# Residue replacements in a minibinder against a Knr4/Smi1-like protein

The target was a Knr4/Smi1-like domain-containing protein from Neisseriaceae, or possibly one domain of it.

Target sequence: MFDSIKNASVIMDDPSEYTSPVEKNLFFKLPDDDFAELEKYIHIPSDLLYFWQEIGYGFFKTSADKSKVTEEVNRLMDPLSIADILKGESEQISPDFVLEPYQVPFFERFSEYFVCFDIRDVDKPKQPVYWIWDMENPLADSIENFIYKLFENPDFFNEI

Starting minibinder: EITLEELERRYDRLAELLAAIAREFADDDDDDDDDDDRYVIILRIVSYPIEYIQRRIDRARER

Predicted complex (target, then binder):
Amino acid sequence: MFDSIKNASVIMDDPSEYTSPVEKNLFFKLPDDDFAELEKYIHIPSDLLYFWQEIGYGFFKTSADKSKVTEEVNRLMDPLSIADILKGESEQISPDFVLEPYQVPFFERFSEYFVCFDIRDVDKPKQPVYWIWDMENPLADSIENFIYKLFENPDFFNEI
Amino acid sequence: EITLEELERRYDRLAELLAAIAREFADDDDDDDDDDDRYVIILRIVSYPIEYIQRRIDRARER
């Protein structure tokens, strides 16, 4: 499913071996048992689970055109960080930050600027993805589609 | 499977790396430096794996 991304990315098992920035996507492998914690709260979309299992969590390349934006993290989140947000226990967000109960964040362009899917879509074959502030205009038809759009074009967010 | 001891070791190495990066930038008092923006991004990338490993450590200690 994600073979082209896997082959074009830096994938590490031990993030403590990180020594310098690279101009590639950077992902860290996840152990098989991390998903059970998140599944206490949501059903994980199959395309997101497949990406986590085959590649991991981490960071896509930032925009090439720095004249438009300079502080992107472009983080695909790990399942434990998501579970912490859903429990209201995350130390990665402001104490007064609020998501709607149907929003599940999985990606972060800037700190707290989340892309999410809607848990009310659980019975659909694909779950569209949205900015948390715009649930009427999907960014992509699925998590897989979103991942490929960003991988193929690091300036994706600047062009929409 | 990663053991608790290995998780703790990885945590300690990442914390040392983050502290070393922070010390390098502390010697430079220029607040308007473009390197400061890159430094903040790098710290965020390193900091997120530290928080993930801490969460794994907490779960392992609860078992």

All structures and binding outcomes here are computed predictions, with no affinity measurements behind them.

## Helix 2 at the target's Phe59 and Leu80

Round 1 changed the binder's isoleucine 41 to valine, tyrosine 48 to tryptophan and arginine 59 to valine, and predicted affinity fell. Tyr48 had rested against the target's Phe59, Arg75 and Gln92, while Arg59 had formed a salt bridge with its Asp34. The variant could not be placed reliably, leaving the cause unresolved. The starting design remained the reference, the best design so far.

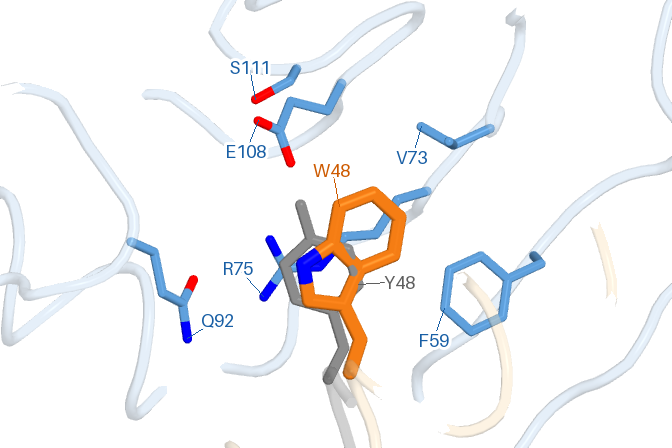
Tyrosine 48 to tryptophan near target Phe59, Arg75 and Gln92, with the old side chain gray, the new one orange and target residues blue. Throughout, dashed lines are the polar contacts of just the one model drawn; the description keeps to bonds found in a majority of the models.

In round 2, carrying arginine 55 to leucine, the modelled complex appeared more stable than the reference. Arg55 had touched the target's Leu80 and paired with its Asp84, whereas leucine packed against Leu80 and Ser81. A nonpolar partner for Leu80 apparently outweighed losing both the salt bridge and the contacts of binder Tyr48 and Glu51 with target Gln92. This variant became the reference.

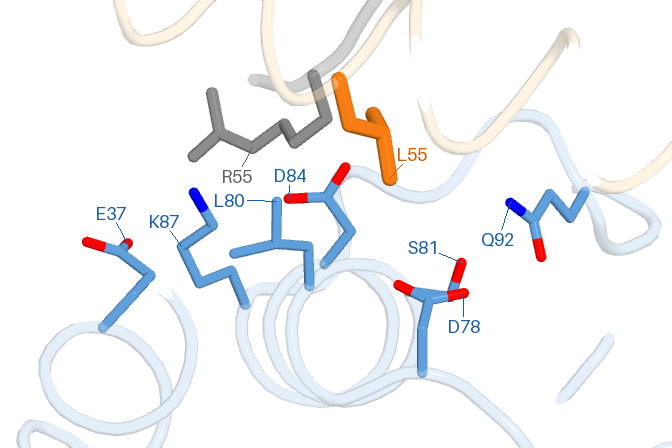
Arginine 55 to leucine near target Leu80, Ser81 and Asp84.

## Contacts along both helices

In round 3, changing arginine 10 to alanine, aspartate 37 to lysine and tyrosine 48 to tryptophan greatly weakened the predicted association. No dependable pose emerged, and the variant was dropped. Alanine could not reproduce the salt bridges from Arg10, in helix 1, to the target's Asp13 and Asp14, although the other replacements may also have contributed.

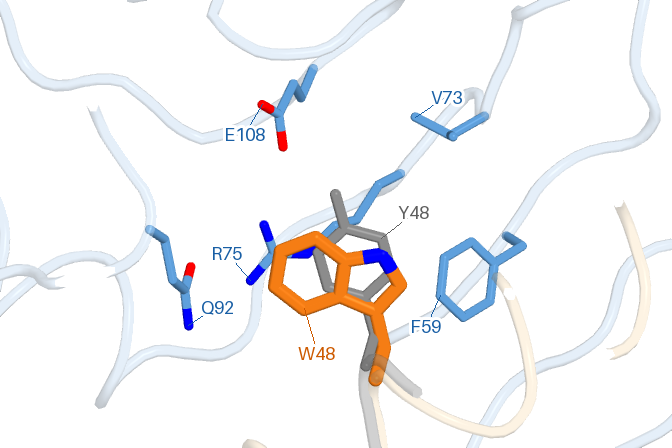
Tyrosine 48 to tryptophan near target Phe59, Val73 and Arg75.

With arginine 13 to lysine and arginine 44 to lysine applied in round 4, predicted binding was maintained. Lys13 still touched the target's Ser16 but lost the hydrogen bond to it and the salt bridge to Asp14, suggesting that those bonds were dispensable. Lys44 lay against target Val73 as arginine had. Neither replacement was retained.

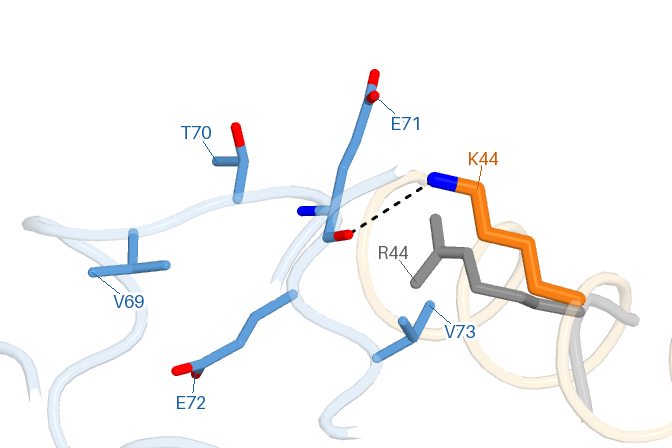
Arginine 44 to lysine near target Glu71 and Val73.

Round 5 changed valine 46 to isoleucine and glutamate 51 to serine, and computed affinity held steady. The larger Ile46 reached the target's Tyr18, while position 51 only grazed its Gln92 before and after. The added contact brought no net benefit, and the reference stood.

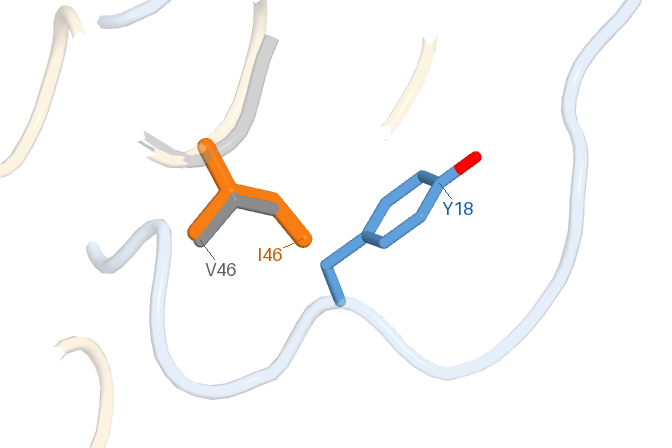
Valine 46 to isoleucine beside target Tyr18.

In round 6, carrying aspartate 37 to glycine, tyrosine 48 to leucine and tyrosine 52 to alanine, the modelled complex appeared far less stable. Tyr52 had contacted the target's Leu30, Tyr57, Asp78 and Leu80 and hydrogen-bonded to its Asp34. Removing two aromatic rings plausibly cost much packing, and glycine can destabilize a helix, but the pose was too uncertain to tell. The variant was discarded.

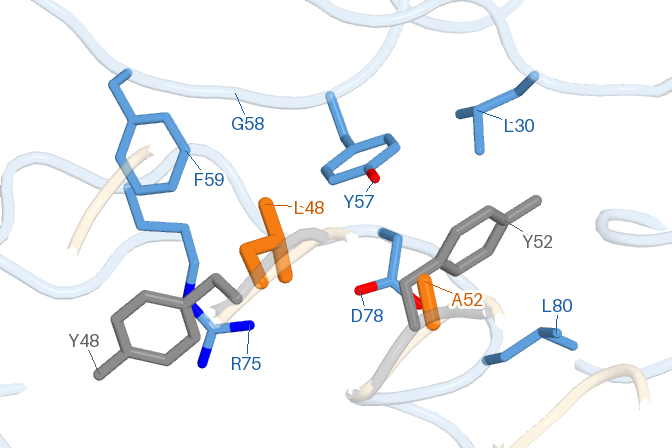
Tyrosine 52 to alanine and tyrosine 48 to leucine, overlaid on the earlier pose near target Tyr57, Phe59 and Leu80.

In round 7, changing leucine 14 to arginine, arginine 38 to phenylalanine and leucine 55 to valine sharply weakened the predicted association. Leu14 had covered the target's Pro15 and Ser16, and Leu55 its Leu80 and Ser81. Adding charge at one site and shortening the other may have spoiled this packing, though no reliable pose showed it. The reference was kept.

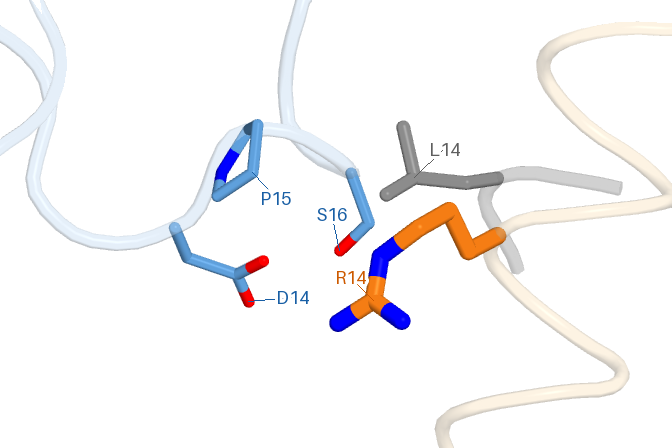
Leucine 14 to arginine, overlaid on the earlier pose near target Pro15 and Ser16.

## The middle of helix 2 and its neighbors

With arginine 44 to lysine, glutamate 51 to asparagine and tyrosine 52 to histidine applied in round 8, predicted binding was enhanced. His52 gave up the contact with target Leu30 but kept the hydrogen bond to Asp34 and added one to Tyr57. A compact polar ring may suit this partly acidic site. Lys44 and Asn51 made much the same contacts as their predecessors, and binder Leu55 reached target Asp84. No replacement was tested alone, and all three entered the reference.

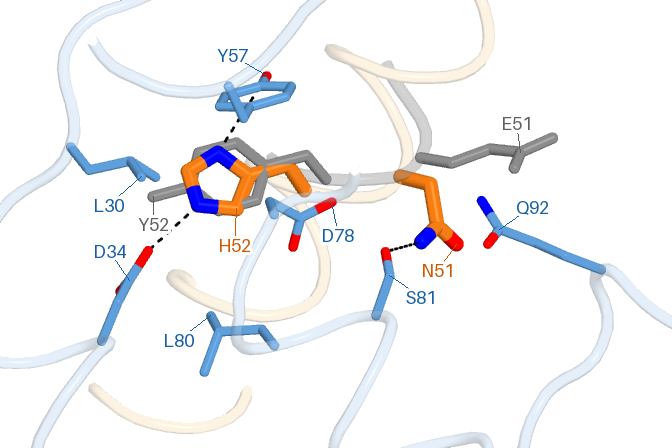
Tyrosine 52 to histidine and glutamate 51 to asparagine near target Asp34, Tyr57 and Gln92.

Round 9 changed tyrosine 48 to phenylalanine, and predicted affinity was essentially unchanged. Either ring contacted the target's Phe59, Arg75 and Gln92, implying that the hydroxyl was unnecessary. Elsewhere, binder Arg59 gained a salt bridge to target Asp33, and His52 lost its hydrogen bond to target Tyr57. The reference kept tyrosine.

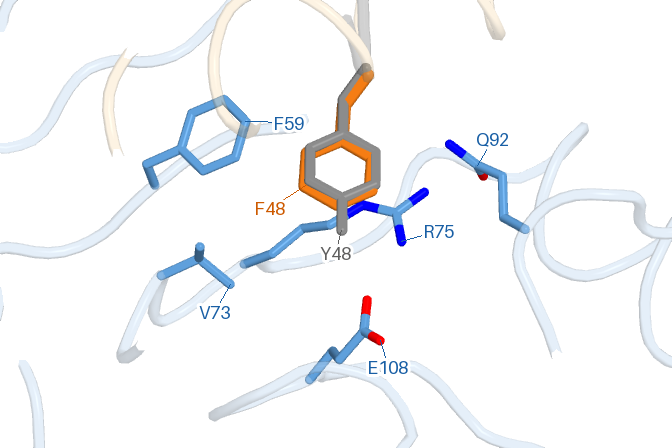
Tyrosine 48 to phenylalanine near target Phe59, Arg75 and Gln92.

In round 10, carrying leucine 14 to valine and proline 49 to tyrosine, the modelled complex appeared less stable. Tyr49 preserved proline's contacts with the target's Pro15 and Phe28, touched Asp14 and hydrogen-bonded to the Asp13 backbone. Val14 lost target Ser16. Although further contacts formed elsewhere, the shorter valine or the bulky tyrosine may have worsened the fit around Pro15. Both were dropped.

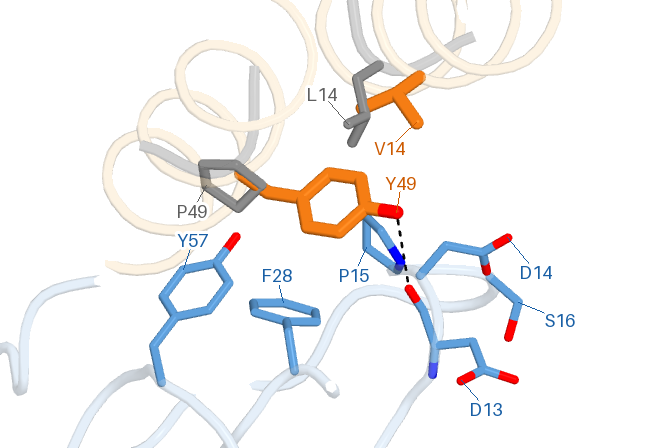
Proline 49 to tyrosine and leucine 14 to valine near target Pro15, Ser16 and Phe28.

In round 11, changing isoleucine 45 to methionine and arginine 56 to glutamine did not appreciably alter the predicted association. Position 45 moved from the target's Phe59 to its Tyr18 and Leu26, and position 56 traded contact with target Pro31 for a hydrogen bond to Asp34. These exchanges seemed to balance, and the reference stood.

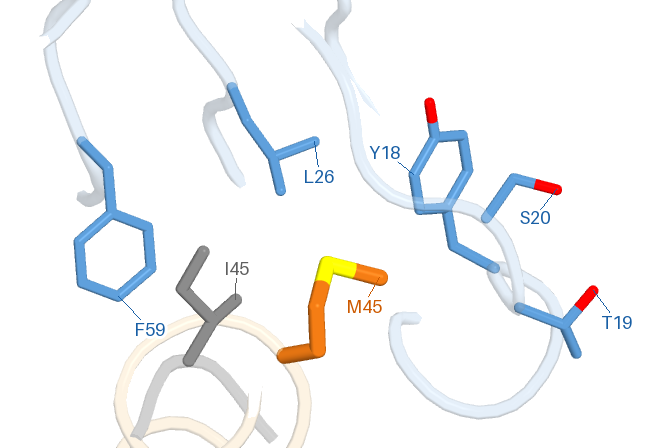
Isoleucine 45 to methionine near target Tyr18, Leu26 and Phe59.

## Helix 1 and the target's acidic patches

With arginine 10 to leucine, leucine 17 to valine and tyrosine 48 to glutamate applied in round 12, predicted binding was greatly reduced. The replacements removed the charge facing the target's Asp13 and Asp14, shortened a side chain touching its Tyr18, and put a carboxylate where a ring had met its Phe59. Any of these could have mattered, as the pose was indeterminate. None was kept.

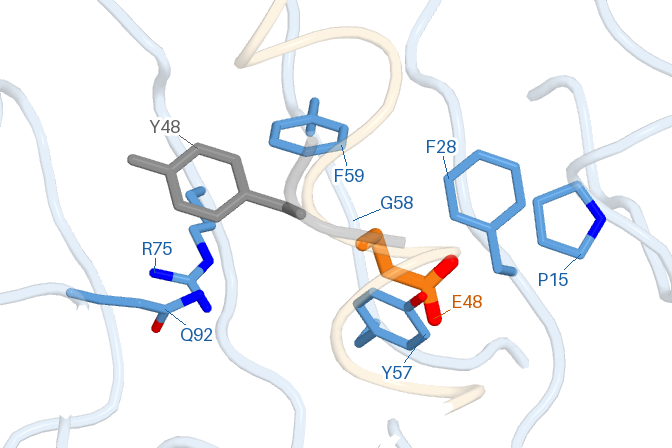
Tyrosine 48 to glutamate, overlaid on the earlier pose near target Phe59 and Arg75.

Round 13 changed only arginine 10 to asparagine, and computed affinity fell steeply. The salt bridges to the target's Asp13 and Asp14 vanished, and the short, neutral asparagine made no lasting contact. This suggested that a long, positive side chain anchored helix 1, and that its loss could have contributed in rounds 3 and 12. Arg10 stayed.

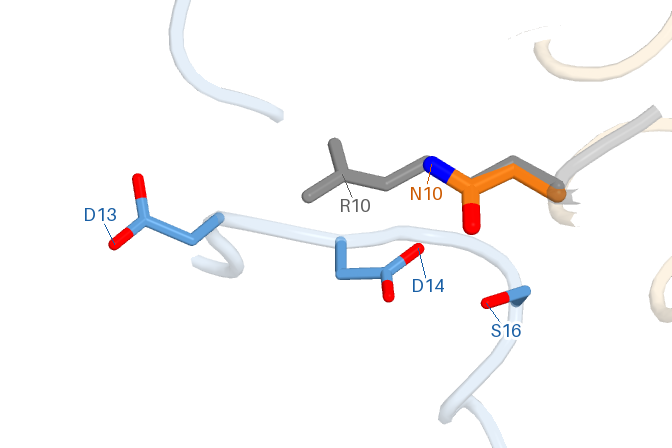
Arginine 10 to asparagine near target Asp13 and Asp14.

In round 14, carrying arginine 10 to serine, lysine 44 to glycine and arginine 59 to histidine, the modelled complex appeared much less stable and had no trustworthy pose. Losing Arg10 might have sufficed, but Lys44 had also touched the target's Val73, and Arg59 had paired with its Glu37 while lying against Leu80. The variant was set aside.

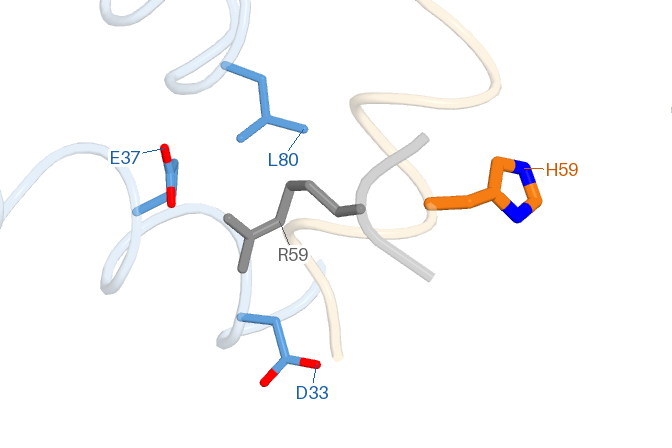
Arginine 59 to histidine, overlaid on the earlier pose near target Asp33, Glu37 and Leu80.

## The C-terminal half of helix 2

In round 15, changing histidine 52 to tryptophan greatly weakened the predicted association. Tryptophan reached the target's Leu30 and Pro31 and still hydrogen-bonded to Asp34, but lost the Tyr57 hydrogen bond and the Leu80 contact. Since tyrosine and histidine had both been accommodated, the double ring was probably too bulky to sit the same way. His52 was retained.

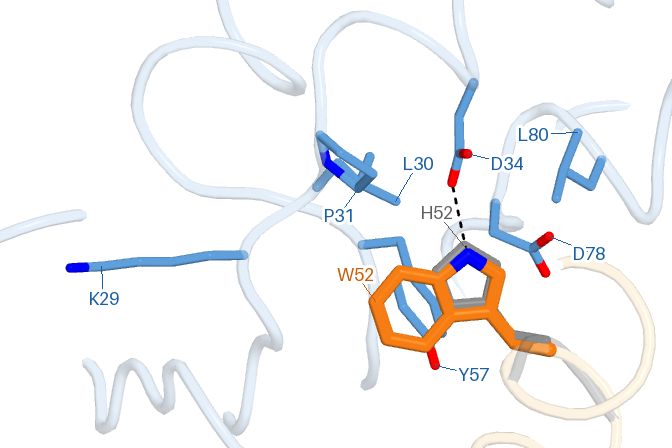
Histidine 52 to tryptophan near target Leu30, Asp34, Tyr57 and Leu80.

With arginine 13 to serine, asparagine 51 to glutamine and arginine 56 to phenylalanine applied in round 16, predicted binding was strongly reduced. Arg13 had engaged the target's Asp14 and Ser16, and Arg56 its Pro31. Unlike the substitutions of round 4, these removed positive charge facing an acidic surface, a possible explanation that the uncertain pose could not confirm. The reference was unchanged.

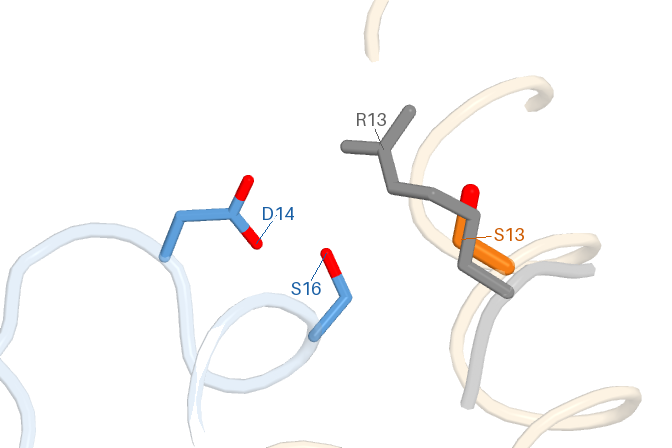
Arginine 13 to serine, overlaid on the earlier pose near target Asp14 and Ser16.

Round 17 changed arginine 38 to asparagine and arginine 59 to tyrosine, and predicted affinity dropped markedly. Arg38 had only brushed the target's Pro21, making the loss of the Arg59 salt bridge to target Glu37 the likelier cause. The variant could not be positioned with confidence and was not kept.

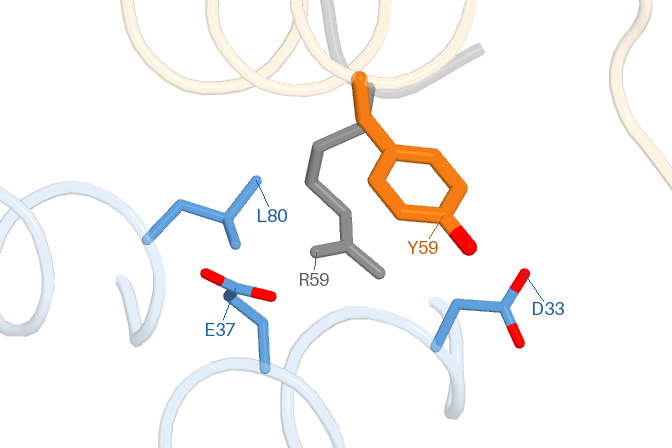
Arginine 59 to tyrosine, overlaid on the earlier pose near target Glu37 and Leu80.

In round 18, carrying tyrosine 48 to phenylalanine and proline 49 to leucine, the modelled complex appeared more stable. Leu49 extended proline's contacts with the target's Pro15 and Phe28 to Tyr18 and Tyr57, and Phe48 added target Val73. Binder Ile45 and Ile53 also reached target Tyr18 and Pro15, respectively. Because Phe48 alone had been neutral, the gain probably arose from Leu49 or the combination. Leucine may have filled this hydrophobic patch better while restoring a helical backbone hydrogen bond that proline cannot donate. Both entered the reference.

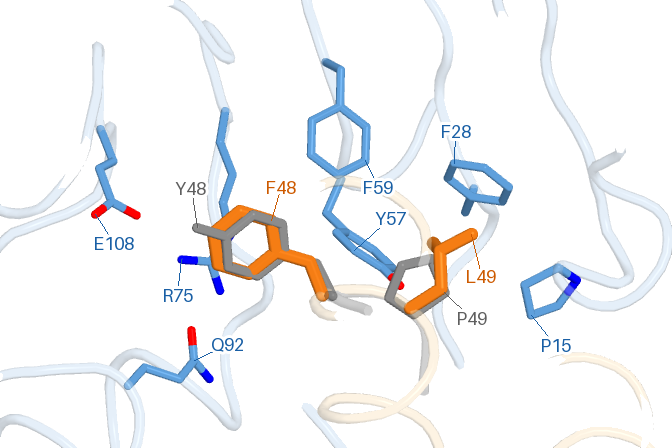
Tyrosine 48 to phenylalanine and proline 49 to leucine near target Pro15, Phe28, Tyr57 and Phe59.

## Helix 2 at the target's Thr70 and Glu71

In round 19, changing aspartate 33 to valine, aspartate 37 to isoleucine and valine 40 to lysine left the predicted association about the same. Position 33 stayed clear of the target, position 37 still only skimmed its Thr70, and Lys40 gained a salt bridge to its Glu71. Such a peripheral ion pair may be worth little in water. The reference stood.

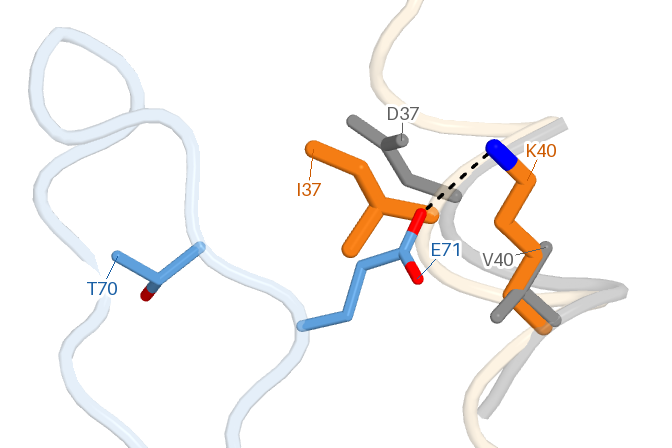
Aspartate 37 to isoleucine and valine 40 to lysine near target Thr70 and Glu71.

## The assembled interface

The best design was that of round 18, carrying Lys44, Phe48, Leu49, Asn51, His52 and Leu55. It was predicted to bind far better than the starting design, with a confidently modelled interface.

Final minibinder: EITLEELERRYDRLAELLAAIAREFADDDDDDDDDDDRYVIILKIVSFLINHIQLRIDRARER

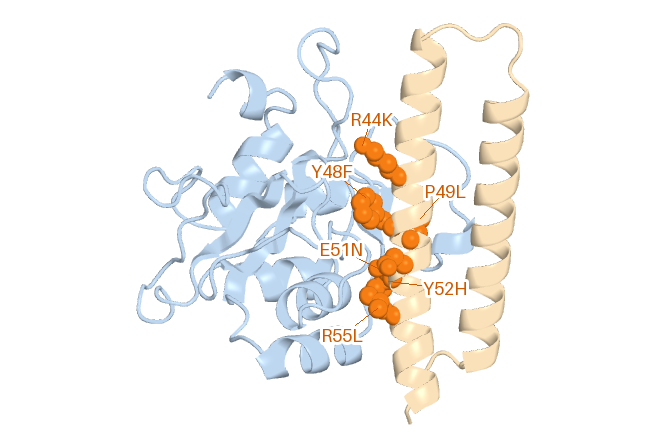
The final complex, with the target pale blue, the binder pale orange and side chains differing from the start as orange spheres.

The predictions favored a hydrophobic center on helix 2: phenylalanine or tyrosine at 48 against the target's Phe59, leucine at 49 among its Pro15, Tyr18, Phe28 and Tyr57, and leucine at 55 on its Leu80. Position 52 was best served by a single ring able to hydrogen-bond, with histidine engaging target Asp34 and Tyr57. On helix 1, they favored arginine at 10 beside target Asp14, and the better designs all kept Leu14 over target Pro15. They also kept Arg59 facing the target's acidic residues around Glu37, although neither of these two positions was tested alone.

The clearest things to avoid were a short, neutral residue at 10 and tryptophan at 52. Tryptophan, leucine and glutamate at 48 appeared only in poorer combinations and warrant caution. Extra contacts at the margins did not by themselves improve predicted binding.